The target was a TraD/TraG TraM recognition site domain-containing protein from Bacteroidota: MANMDPKHFIKTVLVDELGQLIPTHPYISFVMMGIGIEFLGKCLDSAHSDWNEPNRSAVNFKDAILKIPSLQRYGTYLVSHKLYSSFRCGLAHAVSPKLQVTLSSKNEMGHLVEHGSRINLKAEDFYADFKAACEYIISLNFPSGDKMNRAFLQVPGPWFNAGTDVKNGKTSSLA

The starting design was a 72-residue minibinder: MRRLFDRFDLSLLSGESRRSFRRVYRFFRRFFRYQTAFSLAGGTAAGRRYARSLYDLAAALFRFLYRSYLRS

The binder's two helices covered a hydrophobic patch that included target F9, V13, M32 and I35. Around it lay the target's polar E17, H25 and E38, and loops bearing W51, F152, W159 and F160.

Every structure and outcome here came from prediction, with nothing measured in a lab. Each design was built on the running best, and its replacements were carried forward only if it ranked better.

## Design 1: Y34L, A41I

In the binder's first helix, Y34 lay against target M4, F9 and V13, and A41 against target F152. With Y34L and A41I, predicted binding was far weaker. No reliable pose emerged, so contacts could not show whether the lost ring or the added bulk mattered more.

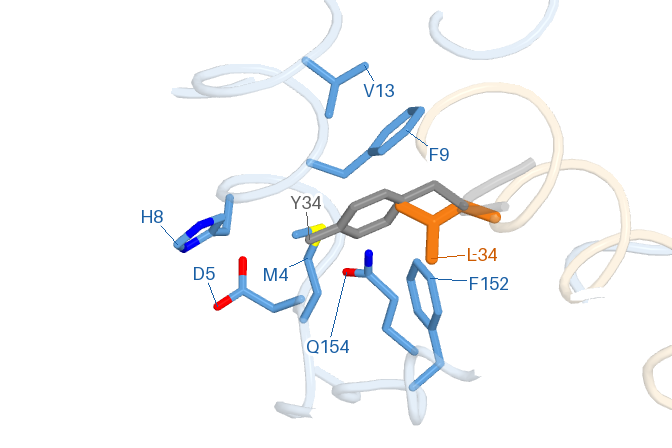
Y34L near target M4, F9 and V13, with the old side chain in gray, the new one in orange and target residues in blue. These views use one predicted model apiece and draw its polar contacts as dashes; only those that persist from model to model count as bonds in the text.

## Design 2: Y25F, F38L

Binder Y25 had no lasting target contact, while F38 sat among target P6, F9, F39, W51 and F152. The design with Y25F and F38L outperformed the start in silico and became the running best.

L38 kept target F39, W51 and F152. In a shifted pose, binder Y34 left target V13 and hydrogen-bonded to the backbone of target M4 and D5. The smaller leucine may have allowed this resettling, though it was not tested alone.

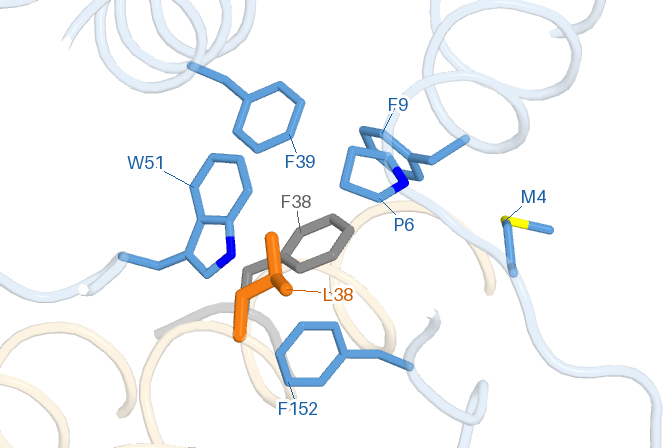
F38L among target F39, W51 and F152.

## Design 3: F32V, A41V

Valines replaced binder F32, which touched target M32, and binder A41, beside target F152. The pair was computed to be unfavorable. V32 found no consistent partner, and V41 formed a backbone hydrogen bond to target N52. The binder moved and its Y50 lost a hydrogen bond to target E38, so the losses apparently outweighed the gain.

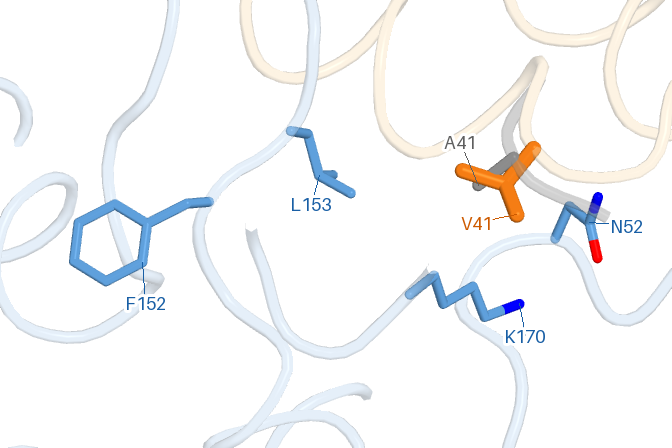
A41V beside target N52 and F152.

## Design 4: M1P, A51E, R52N

Binder M1 grazed target F160, A51 grazed target W159, and R52 had no regular partner. Together, M1P, A51E and R52N ranked far worse than the running best. Only E51 engaged the target, hydrogen-bonding to its W159, while binder Y50 again lost its bond to target E38. That loss may have contributed, but hardly explained so large a drop.

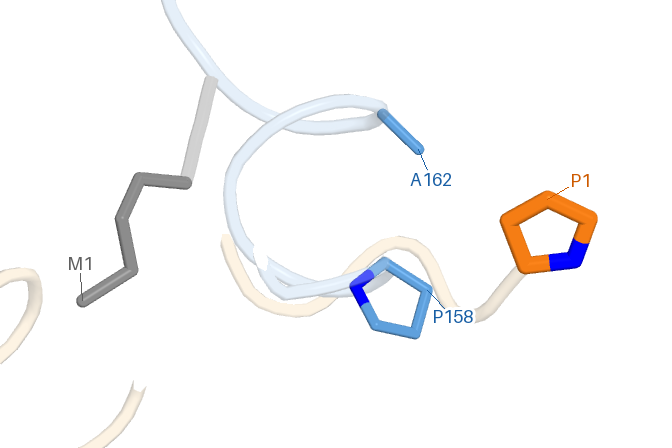
M1P near target P158 and A162, with the old binder laid onto the new pose.

## Design 5: S20H, L38K

Binder S20 hydrogen-bonded to target H25, and L38 nestled against target F39, W51 and F152. S20H with L38K was expected to reduce affinity sharply. The binder could not be placed reliably. Burying a charged lysine among aromatic rings was a plausible cause, although the histidine may also have hurt.

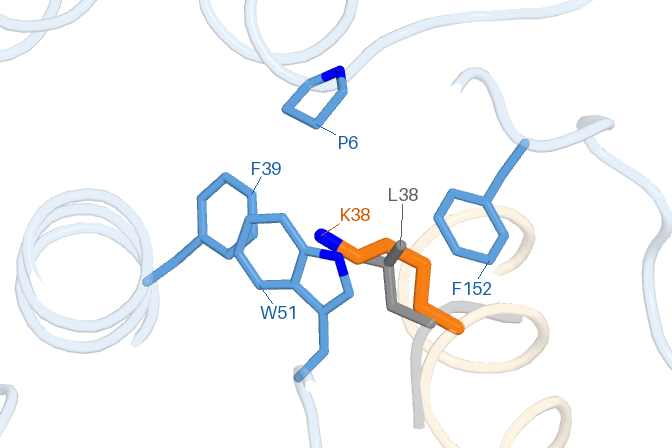
L38K among target F39, W51 and F152, with the variant laid onto the earlier pose.

## Design 6: R33E, L38F, Y55F

Binder R33 rested on target F160, L38 on the aromatic cluster, and Y55 on target W159. The combination of R33E, L38F and Y55F badly underperformed in silico.

E33 met target P158, F55 kept target W159, and F38 regained target P6 and F9. The pose shifted, costing binder Y34 its backbone bonds and binder F31 its contact with target F9. The larger ring at 38 may have displaced these neighbors.

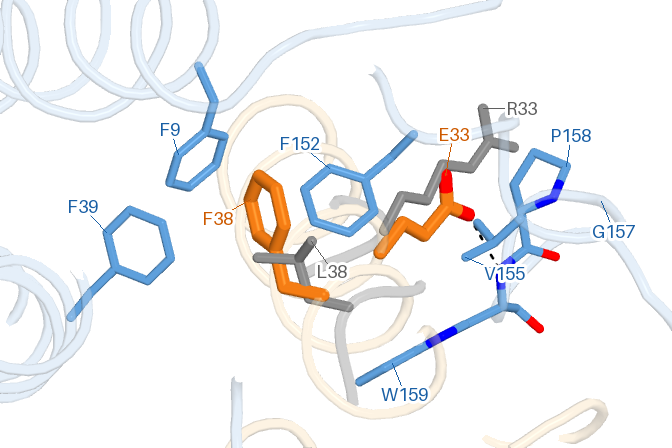
L38F and R33E with target F9, F39, F152 and P158.

## Design 7: S20D, R33D, S68R

Binder S20 bonded to target H25, R33 leaned on target F160, and S68 had no stable contact. With S20D, R33D and S68R, predicted binding was stronger, giving a new running best.

D20 kept its bond, and D33 touched target V155 and P156 as well as F160. R68 remained unengaged, but in the shifted pose binder R23 hydrogen-bonded to target T24. A short aspartate may have fitted the target loop better, though no replacement could be credited alone.

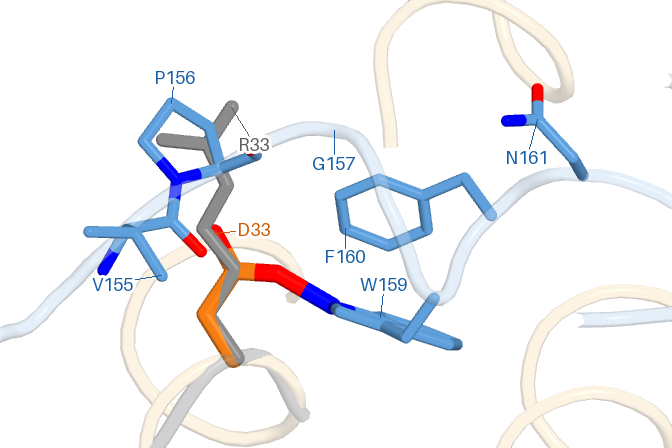
R33D beside target V155, P156 and F160.

## Design 8: F31V, A37E, A58V

Binder F31 sat centrally against target F9, V13, L14, M32 and I35. A37 brushed target L153, and A58 touched target W159. F31V, A37E and A58V were computed to be highly unfavorable, and yielded no dependable pose. Valine was probably too small to cover the central patch, though either companion could have contributed.

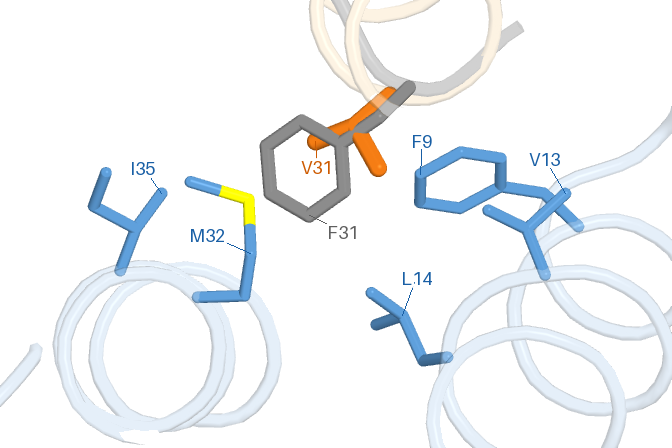
F31V among target F9, V13, L14, M32 and I35.

## Design 9: R2V, L4I, Y34W

Binder R2 and L4 had no persistent contacts, whereas Y34 touched target M4 and F9 and bonded to the target backbone. Adding R2V, L4I and Y34W made the design rank far worse.

In an altered pose, V2 skimmed target W159, I4 engaged target W159 and F160, and W34 spread onto target F39 and F152. Tryptophan lacks tyrosine's hydroxyl, however, and the bonds to target M4 and D5 vanished. Broader contact apparently did not compensate.

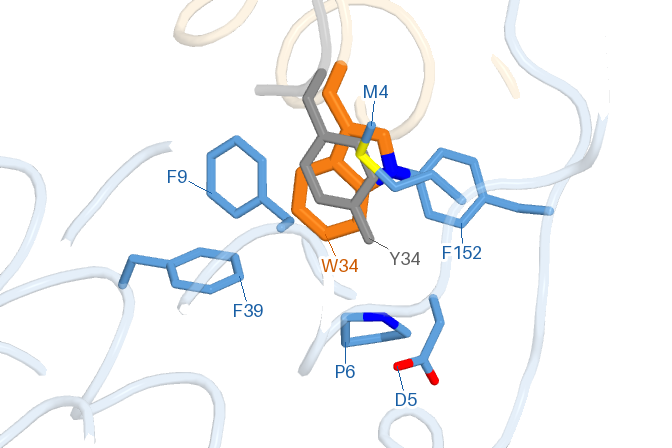
Y34W with target M4, D5, F9, F39 and F152.

## Design 10: D20S, D33E, L38F

Binder D20 bonded to target H25, D33 lay along target V155, P156 and F160, and L38 occupied the aromatic cluster. After D20S, D33E and L38F, predicted binding was much weaker.

S20 only grazed target H25, E33 bonded to target Q154, and F38 again reached target P6 and F9. Binder R23 and Y34 lost their hydrogen bonds as the pose moved. Phenylalanine at 38 looked suspect again, but both of its returns came with glutamate at 33.

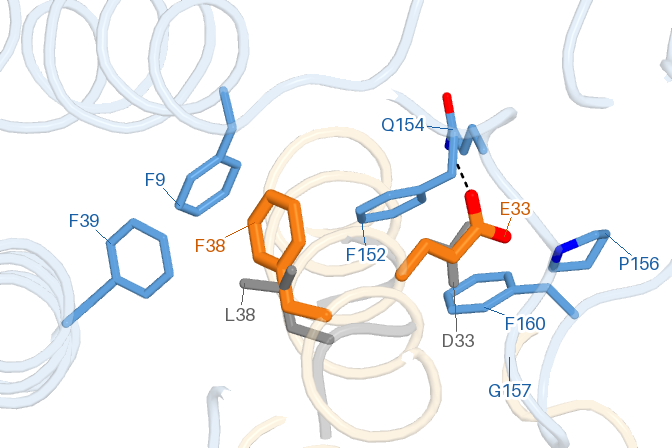
L38F and D33E with target F9, F39, Q154 and F160.

## Design 11: D20Y, R52N

D20Y replaced the binder's aspartate bonded to target H25, and R52N changed an unengaged residue. This design underperformed the running best in silico. Y20 lay against target T24 and H25 without hydrogen-bonding, binder N52 stayed free, and binder R23 lost its bond to target T24. This edge seemed to reward polar bonds over bulk.

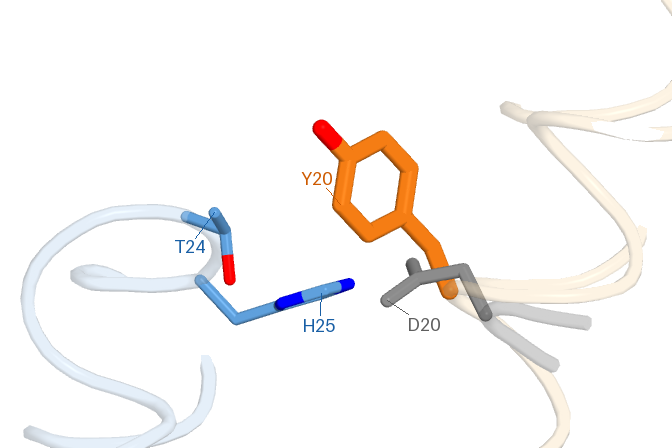
D20Y beside target T24 and H25.

## Design 12: D20E, F27E, L57F

Binder D20 bonded to target H25, F27 covered target V13, E17, L18, L21 and M32, and L57 met target V31, I35 and A92. D20E, F27E and L57F were expected to reduce affinity greatly. No trustworthy pose remained. The likeliest culprit was E27, which would put a negative charge on a greasy surface beside target E17, but its effect was not isolated.

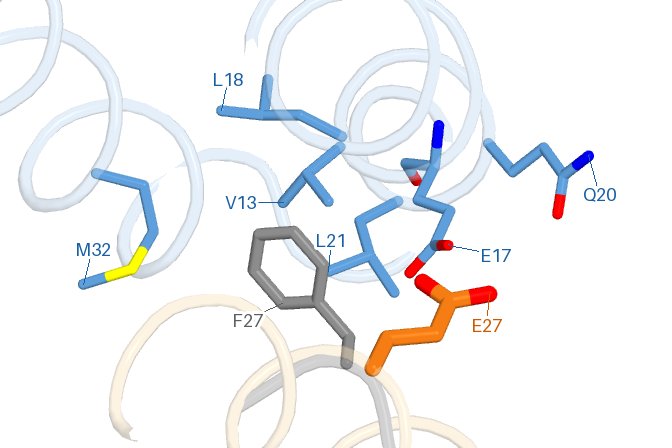
F27E near target E17, L18 and L21, with the variant laid onto the earlier pose.

## Design 13: F64L, Y69A

In the binder's second helix, F64 touched target I28 and Y69 hydrogen-bonded to target H25. F64L with Y69A left predicted binding essentially unchanged, and neither was kept. L64 brushed target V95, A69 had no partner, and binder Y34 gained target F152. The original contacts seemed dispensable.

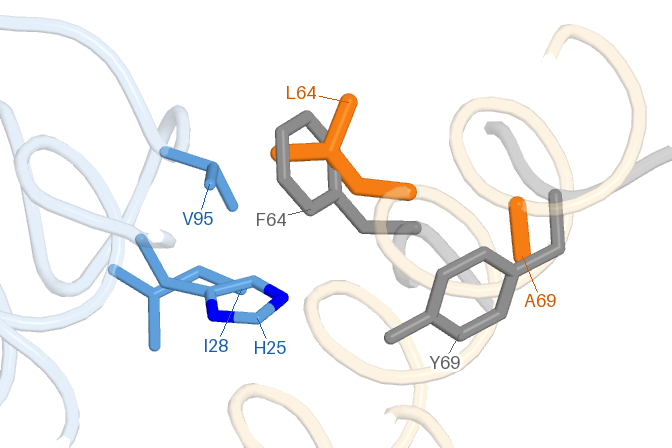
F64L and Y69A with target H25, I28 and V95.

## Design 14: F28L, L57I, Y69E

Binder F28 contacted target I28 and M32, L57 met target V31, I35 and A92, and Y69 bonded to target H25. F28L, L57I and Y69E were computed to be favorable and joined the running best.

L28 kept target M32, I57 kept target I35 and A92, and E69 scarcely reached target H25. Meanwhile, binder F32 gained target I35, and binder R68 bonded to the backbone of target T24. Reduced bulk may have permitted the accompanying shift in pose.

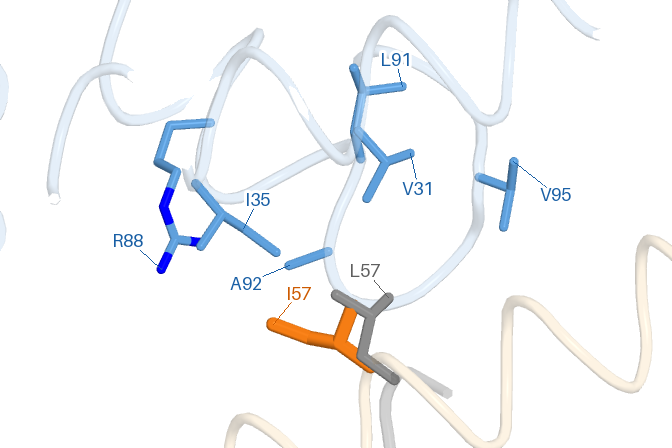
L57I among target V31, I35 and A92.

## Design 15: F5A, S11T, I57T

Binder F5 lay on target T164, D165 and V166, S11 was unengaged, and I57 touched target I35 and A92. With F5A, S11T and I57T, the design ranked worse. A5 merely grazed target W159, and T11 stayed free. T57 bonded to the backbone of target A92 but lost target I35. Reduced hydrophobic contact at either site could explain the decline.

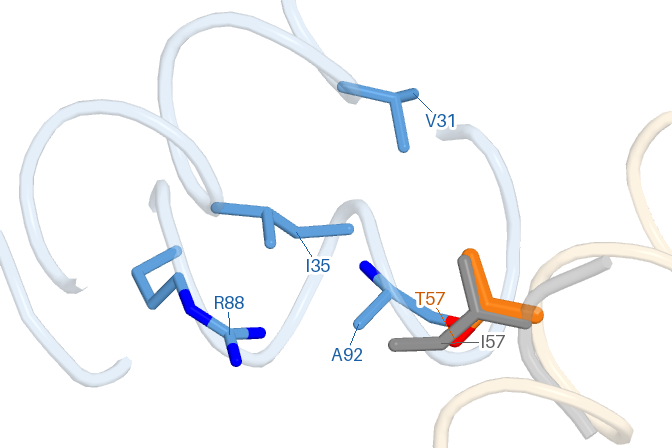
I57T near target I35, R88 and A92.

## Design 16: R3V, F5R, F31Y

Binder R3 touched target N161, F5 lay along target T164 to V166, and F31 covered the central patch. R3V, F5R and F31Y weakened predicted binding.

V3 and R5 lost hold of the target. Y31 kept the ring's contacts and bonded to the backbone of target M32 and G36, but binder R23 and Y34 lost bonds to target T24 and D5, respectively. The loosened binder loop may have mattered as much as the new hydroxyl.

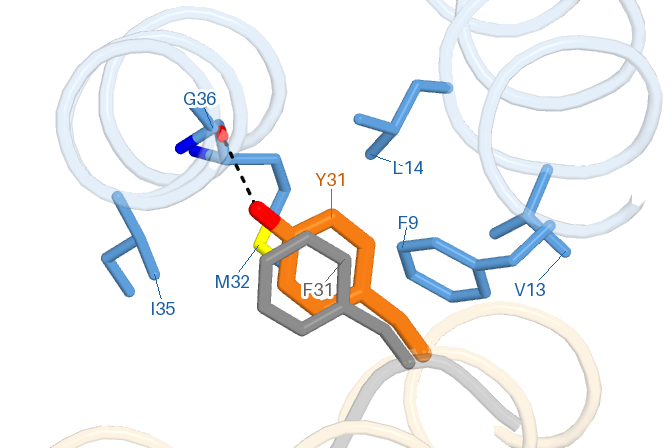
F31Y among target F9, M32, I35 and G36.

## The overall best

Design 14 finished on top and ranked far better than the start, carrying S20D, Y25F, F28L, R33D, F38L, L57I, S68R and Y69E.

Its sequence was: MRRLFDRFDLSLLSGESRRDFRRVFRFLRRFFDYQTALSLAGGTAAGRRYARSLYDIAAALFRFLYRRELRS

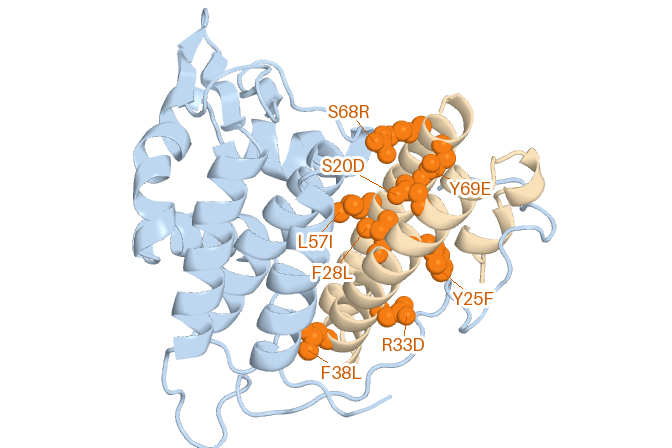
The final complex, with the target in pale blue, the binder in pale orange and side chains that differ from the start as orange spheres.

## What this target wants

Since replacements always came in groups, these preferences are inferences. The predictions favored a hydrophobic binder core: phenylalanines at 27, 31 and 32 on the central patch, leucine at 38 against the aromatic cluster, and aliphatic side chains at 28 and 57. Binder F5 appeared to add a useful grip on the target's tail.

Around that core, they favored specific polar contacts: binder Y34 to the backbone of target M4 and D5, binder Y50 to target E38, and short aspartates at binder 20 and 33. Designs fared worse when they put charge at binder 27 or 38, shrank 31 or 32 to valine, restored phenylalanine at 38, or replaced Y34. Extra contacts did not rescue predicted binding when the hydrogen bonds around the rim were lost.